User: What surface does this nanobody cover on its target, a bacterial ester cyclase?

Target sequence: MDHAATVRRLYDLLSAGDVDRFGELLADDFVEHEETPGLAPTKEGVKAFFRMYLAAFPDLRMEPEDVLVSGDKAVARVRATGTHQGEFMGIPATGRSVDVQLIDIFRFGDGLVREHWGVIDALAMMQQLGVVPEGPPA

Starting nanobody: QVKLEESGGGLVQAGGSLRLSCAASGRTFSILLMGWFRQTPGKERELVAAIFIDSGRAHYADSVKGRFTISRDNAKSTVYLQMNSLKPEDTAVYYCAALLSHDTVLYWGPGTQVTVSS

In silico complex, binder last:
């Protein structure tokens, strides 16, 4: 299995809003290390997260800008964009656009994603949504 | 994960003052920013004030500038909202919120009622 091709397909499926097919690329015992309150760190938890995110940002695009593969792991530097058109984390739709960077790390086994770690530029996202003030944090 | 708990709400006459507190527990090292939102029945939550935990730089909604002050005590993982010159239109449930450095999810407290009588 070409891990880089699988990673790019994950993001294509999310950008298409196809959470079910996205989930088919994850193992049944998949573990999510980027936790979301109220969601299990499992395949079903990640699918639920993206359904909520797509409801708030129906035009979500996730575009890998760089994909590096080493052994059973891949690292993606990703640009995520979308328009805030639904309630998100208790915040009513703002109509504002987000354009943020994130880094994802995937571990593969038997052609499926088994684990994920990720970080997102959360401050930039909240600033773009107008939730928090502009400027450097410290 | 973090857990937030508000206190200091209550009933106050117009022109009076209240001080809200929000204590954070759990993975507080990751908290980038804390703030206060408020909500009246039938309306959406609106931002009142926010403070960056490391720098102390604060932001305020226009409707509260000059009347409200947000501050922090990093040793106690607590933020405060000093509310002065209160008006009946400040009546709302006030919710504490926190943003962690690499989460897109806000953490919310259960809320505390502030009622300003004329």
């Amino acid at each position: 299995m070409d891990h880089a091709a699988t990673v790019r397909r994950l993001y294509d499926l999310l950008s298409a809003g196809d959470v079910d097919r996205f989930g088919e690329l994850l193992a049944d015992d998949f573990v999510e290390h980027e936790e979301t309150p109220g969601l299990a760190p499992t395949k079903e938890g990640v699918k639920a997260f993206f359904r909520m995110y797509l409801a708030a940002f129906p035009d979500l695009r996730m575009e890998p800008e760089d994909v590096l593969v080493s052994g059973d792991k891949a690292v993606a530097r990703v640009r995520a964009t979308g328009t805030h058109q639904g309630e998100f984390m208790g915040i009513p739709a703002t109509g504002r656009s987000v354009d943020v960077q994130l880094i994802d790390i995937f571990r593969f086994g038997d052609g499926l994603v088994r684990e994920h770690w990720g970080v997102i530029d959360a401050l930039a996202m909240m600033q773009q949504l107008g939730v928090v003030p502009e400027g450097p944090p410290a | 994960q973090v857990k937030l708990e508000e206190s200091g709400g209550g009933l106050v006459q117009a022109g009076g003052s209240l001080r809200l507190s929000c204590a954070a527990s759990g993975r507080t090292f990751s908290i980038l920013l804390m703030g206060w939102f408020r909500q009246t029945p039938g309306k959406e939550r609106e931002l009142v004030a926010a403070i960056f935990i490391d720098s102390g730089r604060a932001h305020y909604a226009d409707s509260v500038k000059g009347r409200f002050t947000i501050s922090r005590d990093n040793a106690k993982s607590t933020v405060y909202l000093q509310m002065n010159s209160l008006k009946p239109e400040d009546t709302a449930v006030y919710y504490c919120a926190a943003l962690l450095s690499h989460d897109t999810v806000l953490y919310w407290g259960p809320g505390t009622q502030v009622t300003v009588s004329s």

Reply: It is a largely hydrophobic patch of helices, strands and loops, including the proline-rich C-terminal tail. All structures and binding outcomes here are computed predictions, not measurements. Numbering runs sequentially along each chain, with no antibody scheme, and residues belong to the nanobody unless marked as the target's.

User: Good or bad for binding: D to S at position 103 with T to M at position 104?

Reply: Good, by a large predicted margin. The starting nanobody has no reliable pose, but now M104 in CDR3 nestles among target F49, Y53, F88, I120 and M125, while S103 grazes target E35, I120 and A122. Flexible methionine plausibly suits this greasy pocket, and removing aspartate may ease repulsion from target E35. The pair carries forward as the working design.

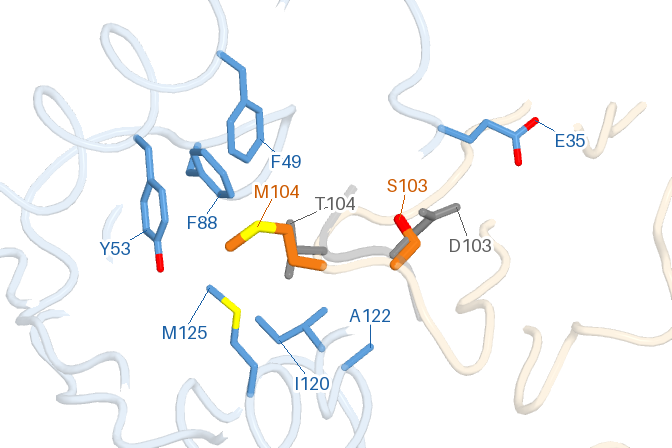
T to M at position 104 and D to S at position 103, old side chains gray and new orange, with target residues including F49, F88 and I120 in blue. Each close-up shows one of several predicted models, with close polar atoms joined by dashes; some don't hold up in repeat predictions, and the text doesn't count them.

User: Is L to W at position 33 with L to N at position 99 expected to enhance or reduce affinity?

Reply: It is expected to reduce it. In the working design, L33 in CDR1 rests on target V132, and L99 in CDR3 on target A122, L123 and M126. The variant cannot be placed reliably, so disrupted hydrophobic packing is only a guess.

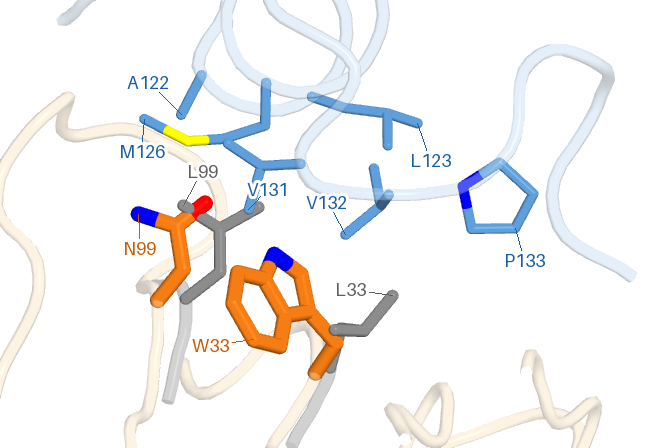
L to N at position 99 and L to W at position 33, with target L123, M126 and V132.

User: How do A to T at positions 50 and 58 and H to W at position 59 look for binding?

Reply: Very poor; predicted binding deteriorates sharply. Of the original CDR2 residues, only H59 has a steady contact, with target P133. The variant has no dependable pose to explain the loss.

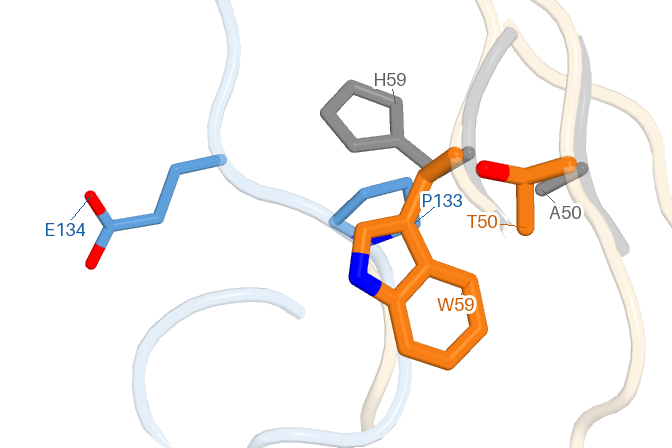
H to W at position 59 and A to T at position 50, overlaid on the earlier pose beside target P133 and E134.

User: Does L to W at position 33 with H to W at position 59 outperform the working design?

Reply: No, predicted performance is on par. The tryptophans inherit the same partners, target V132 and P133 respectively, while framework F37 loses target V131. The larger rings bring no evident gain and are not kept.

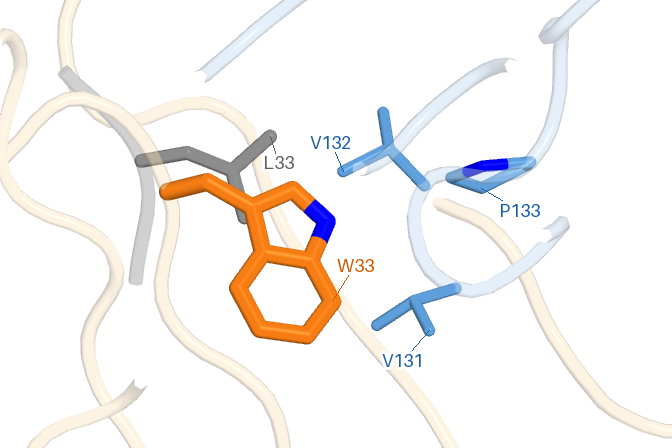
L to W at position 33, with target V131, V132 and P133.

User: Good or bad: L to N at position 32 with S to Y at position 103?

Reply: Bad, in the prediction. Position 32 only brushes target L123 either way. Y103 replaces serine's glancing contacts with packing and a hydrogen bond to target E34, and F52 gains target P136, but V105 loses target F88. That loss beside the pocket may outweigh the gains.

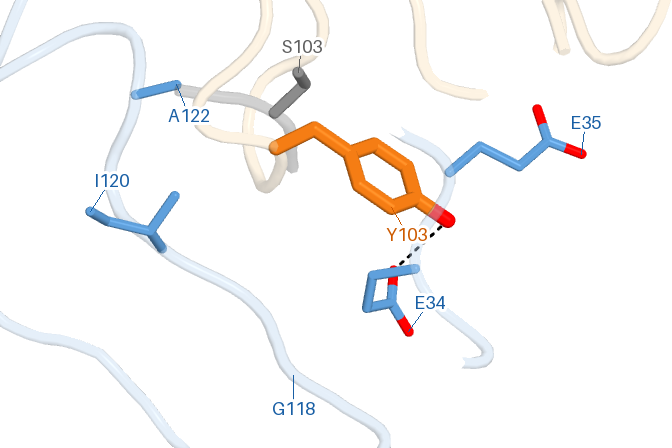
S to Y at position 103, with target E34, E35 and I120.

User: Should L to M at position 99 with M to L at position 104 enhance or reduce affinity?

Reply: A reduction is expected. M99 keeps target L123 and M126 but loses A122, and L104 no longer reaches target F49 and Y53. H102 and V105 also lose packing, though R27 gains a salt bridge to target E35. Thinner hydrophobic contact across CDR3 is a plausible cause.

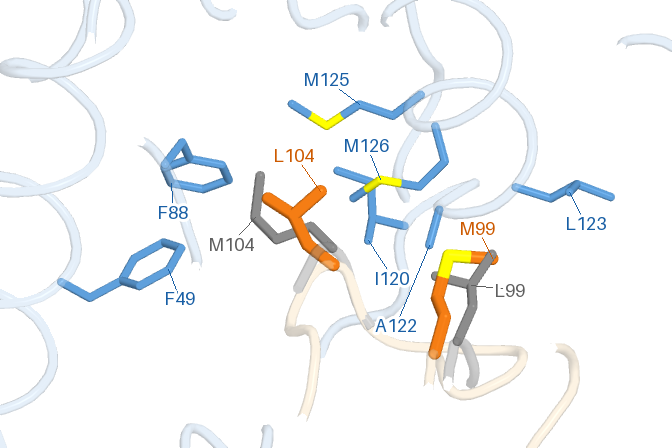
M to L at position 104 and L to M at position 99, with target F49, F88 and M126.

User: How do S to A at position 101 and S to K at position 103 look?

Reply: Unremarkable, with predicted binding unchanged. A101 skims target I120 and A122 just as serine does. K103 adds a salt bridge to target E34 and a hydrogen bond to the target's E35 backbone, perhaps only repaying the cost of shedding water. The working design stays.

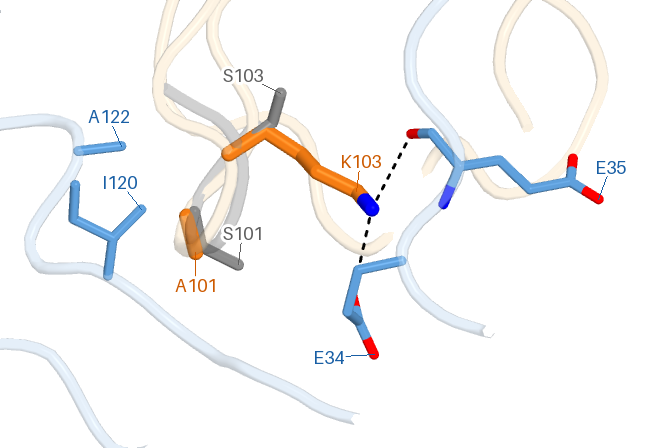
S to K at position 103 and S to A at position 101, with target E34, E35 and I120.

User: Does H to W at position 59 with S to R at position 101 outperform the working design?

Reply: Yes, it is predicted to, and both are kept. Where histidine meets only target P133, W59 also covers target V132 and hydrogen-bonds to the target's V131 backbone. R101 remains peripheral, while F37 loses target V131 and L99 loses target L123. A better grip on the tail may help, but W59 brings no gain in its earlier combinations, so context seems to matter.

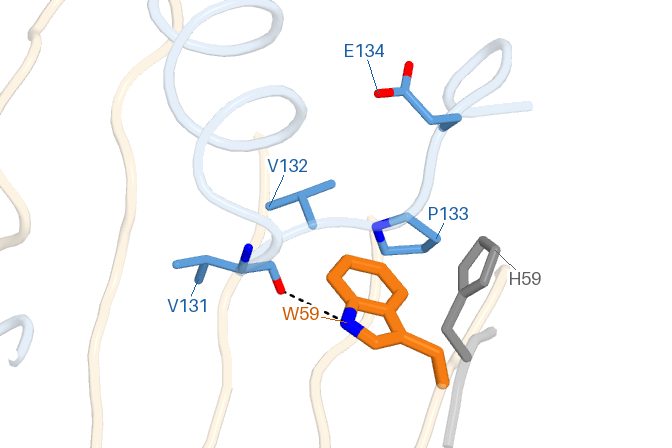
H to W at position 59, with target V131, V132 and P133.

User: Good or bad: F to L at position 52 with L to S at position 106?

Reply: Good, as modelled, and this becomes the working design. L52 gives up phenylalanine's contacts with target L123 and P137. S106 trades packing against target I91 for a hydrogen bond to the target's M89 backbone. R57 gains one to the target's P133 backbone, while L33, L99 and V105 shed some packing. Smaller side chains may let the loops settle against the target's main chain.

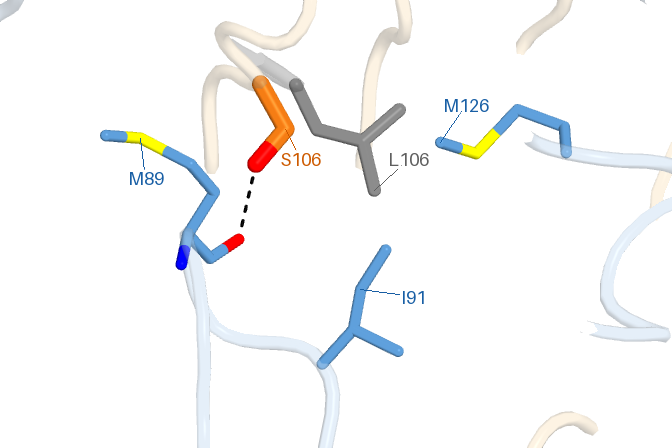
L to S at position 106, with target M89, I91 and M126.

User: Is L to W at position 33 with A to T at position 50 expected to enhance or reduce affinity?

Reply: It is expected to reduce it greatly. W33 presses more fully on target V132, and T50, unlike alanine, bonds to the target's V131 backbone. However, R57 loses its hydrogen bonds to target P133 and G135, and E44 loses target P92. The added bulk may shift the tail unfavorably.

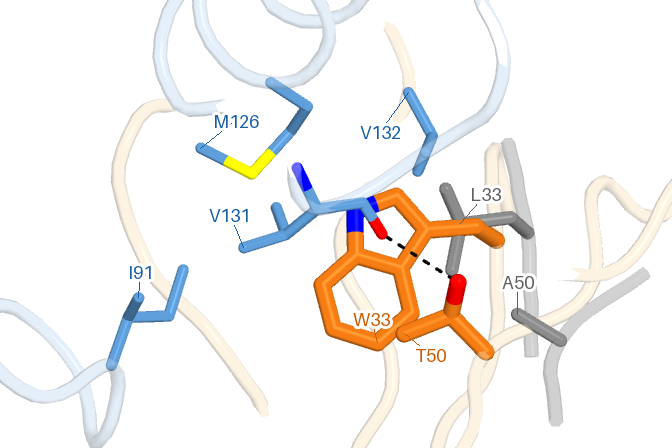
L to W at position 33 and A to T at position 50, with target M126, V131 and V132.

User: How does L to W at position 33 look with R to G at position 57?

Reply: Very poor; computed binding falls steeply. W33 meets target V132, but glycine forfeits arginine's bonds to the target's P133 and G135 backbone and its packing against target P136 and P137. W59 also loses target V131 and P133, and W108 its bond to target M89, suggesting a wider loosening.

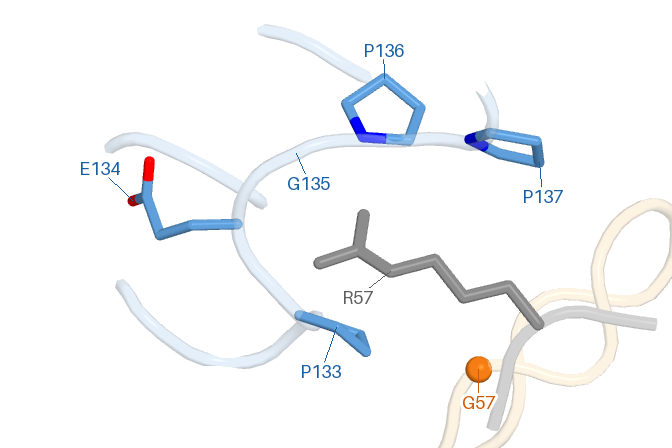
R to G at position 57, with target P133 through P137.

User: Does A to T at positions 50 and 58, with R to G at position 57, outperform the working design?

Reply: No, it is predicted to be on par and is not kept. G57 and T58 merely graze target P133, and W59 again loses contacts. T50 bonds to the target's V131 backbone, while L32 and L33 gain target A122 and M126 respectively, which may compensate for the missing arginine.

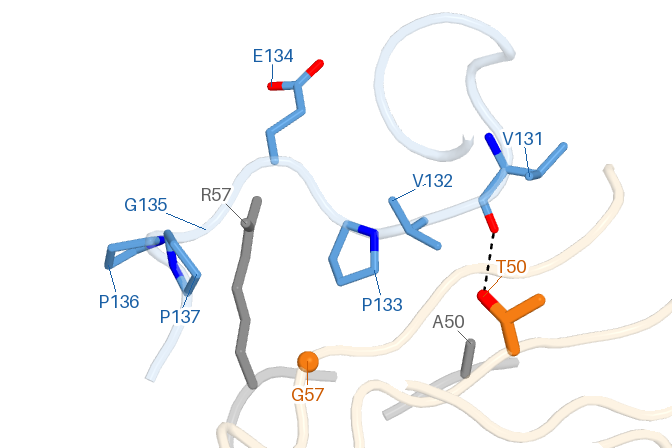
R to G at position 57 and A to T at position 50, with target V131 through P137.

User: Good or bad: R to V at position 101 with V to N at position 105?

Reply: Bad, according to the prediction. Position 101 stays marginal. N105 keeps valine's packing against target T36 and P37 and adds hydrogen bonds to target T36 and the E35 backbone. These contacts do not explain the decline, though partly burying an amide can be costly.

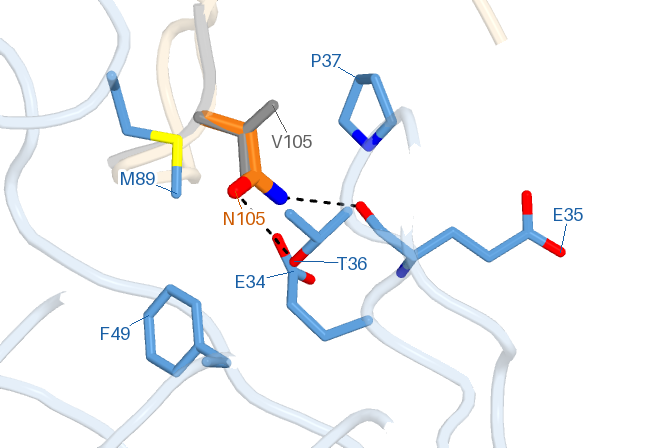
V to N at position 105, with target E35, T36 and P37.

User: Should L to W at position 33, R to G at position 57 and A to T at position 58 enhance or reduce affinity?

Reply: A large reduction is expected. W33 lies against target V132, G57 and T58 hardly reach target P133, and W59 loses its bond to target V131. Adding T58 does not rescue the pairing of W33 and G57.

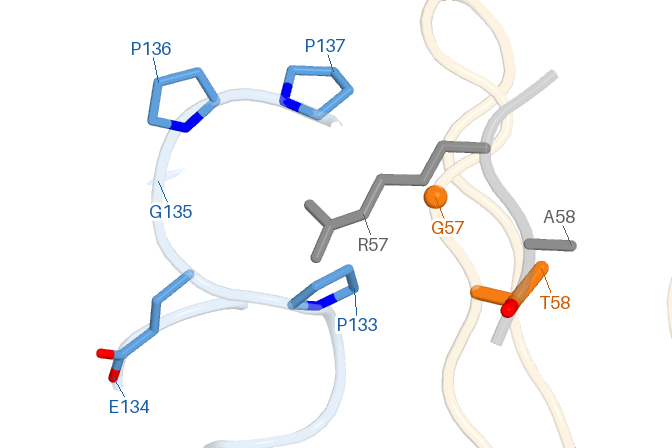
R to G at position 57 and A to T at position 58, with target P133 through P137.

User: How do M to V at position 104 and S to A at position 106 look?

Reply: Unremarkable; modelled binding is about the same, and neither is kept. V104 loses target Y53 but holds the rest of the pocket, including target F49, which the earlier leucine misses. A106 gives up the hydrogen bond to target M89, suggesting that bond is dispensable.

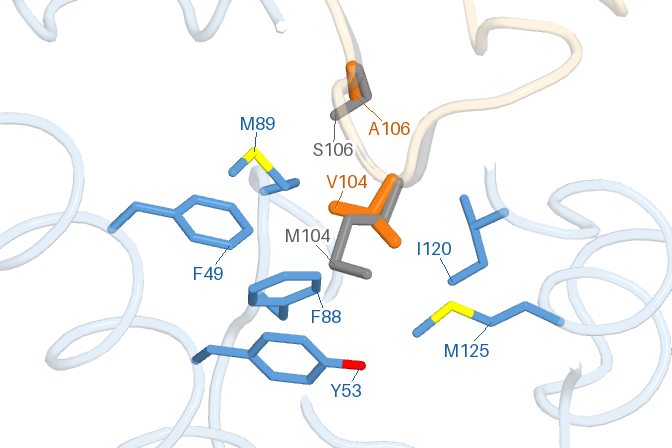
M to V at position 104 and S to A at position 106, with target F49, Y53 and M89.

User: Does R to F at position 57 with H to W at position 102 outperform the working design?

Reply: No, the prediction is level, so nothing carries forward. F57 keeps target P136 and P137 without arginine's hydrogen bonds. W102 preserves packing against target V119 and a backbone-to-backbone bond with target I120, which needs no particular side chain. F37 and W108 gain target I91, possibly offsetting the lost bonds.

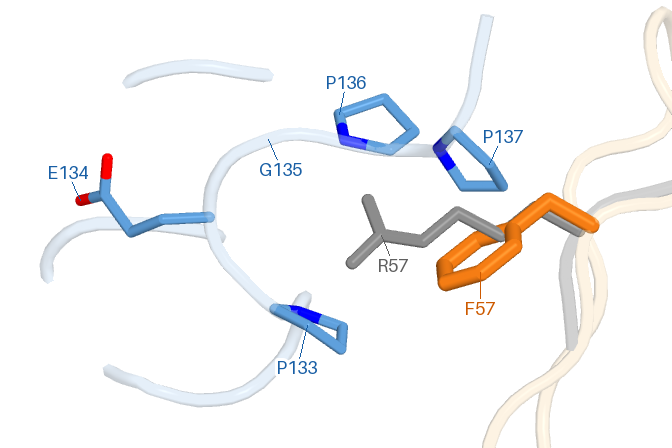
R to F at position 57, with target P133 through P137.

User: Good or bad: L to W at position 33, A to T at position 50 and L to N at position 99?

Reply: Good, as predicted, and all three join the working design. W33 now spans target M126, V131 and V132, T50 packs and hydrogen-bonds at target V131, and N99 retains target M126. L32, L47 and L52 gain packing, although R57 loses several tail contacts.

The step with only W33 and T50 fares far worse, so N99 makes the difference here. Its smaller side chain may give tryptophan room to reach the target helix. Yet W33 and N99 do poorly in an earlier design lacking T50 and other mutations, so the benefit appears conditional.

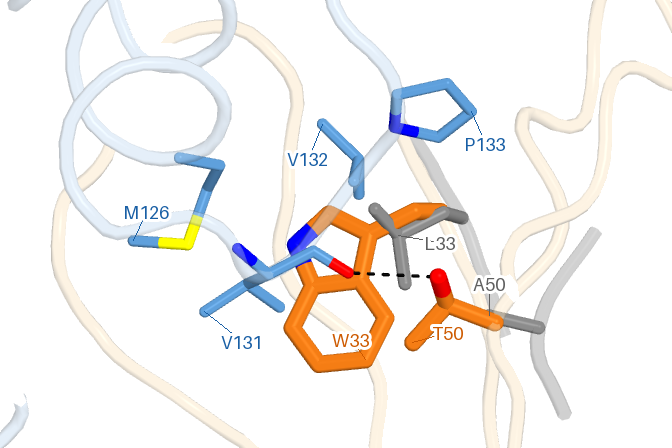
L to W at position 33 and A to T at position 50, with target M126, V131 and V132.

User: Is L to G at position 32 with V to D at position 105 expected to enhance or reduce affinity?

Reply: It is expected to reduce it severely. G32 abandons leucine's packing against target A122 and L123. D105 keeps target T36 and P37 but loses M89, and N99 loses target M126, though T50 gains target V132. Both lost hydrophobic contact and a negative charge near target E35 could contribute.

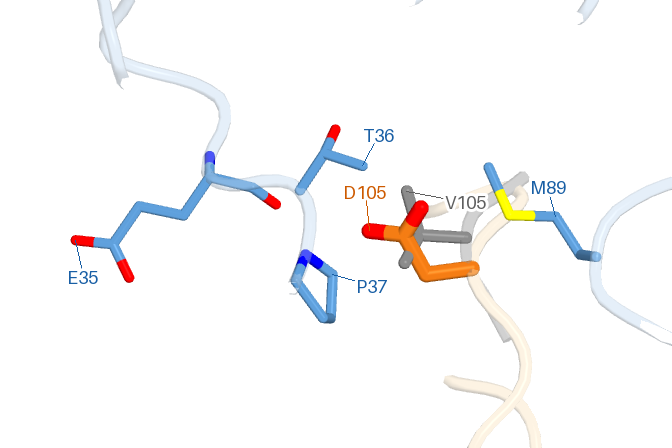
V to D at position 105, with target E35, T36, P37 and M89.

User: Which design comes out best overall?

Reply: The working design carrying W33, T50, L52, W59, N99, R101, S103, M104 and S106. It has a confidently modelled interface and is predicted to bind far better than the start.

Its sequence: QVKLEESGGGLVQAGGSLRLSCAASGRTFSILWMGWFRQTPGKERELVATILIDSGRAWYADSVKGRFTISRDNAKSTVYLQMNSLKPEDTAVYYCAANLRHSMVSYWGPGTQVTVSS

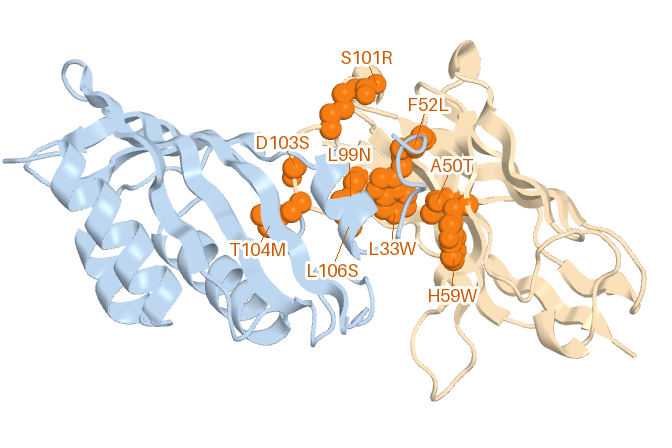
The whole final complex, with the target pale blue, the nanobody pale orange and mutated side chains as orange spheres.

User: What does this target want from a binder?

Reply: The predictions favor a hydrophobic residue at position 104 for the pocket of target F49, Y53, F88, I120 and M125. Methionine reaches all of it, and valine is tolerated alongside A106. Nearby, they favor backbone pairing between position 102 and target I120, nonpolar V105 against target T36 and P37, and a small residue at 106 beside target M89.

Along the target's helix and tail, they favor L32 against target A122 and L123, W59 against target P133, and W33, T50 and N99 together around target M126, V131 and V132.

They discourage W33 without its supporting neighbors, and the combinations that replace L32 or make position 105 polar. Extra hydrogen bonds or salt bridges to target E34 and E35 accompany no predicted gain in the steps that add them, so they are a poor reason to sacrifice hydrophobic packing.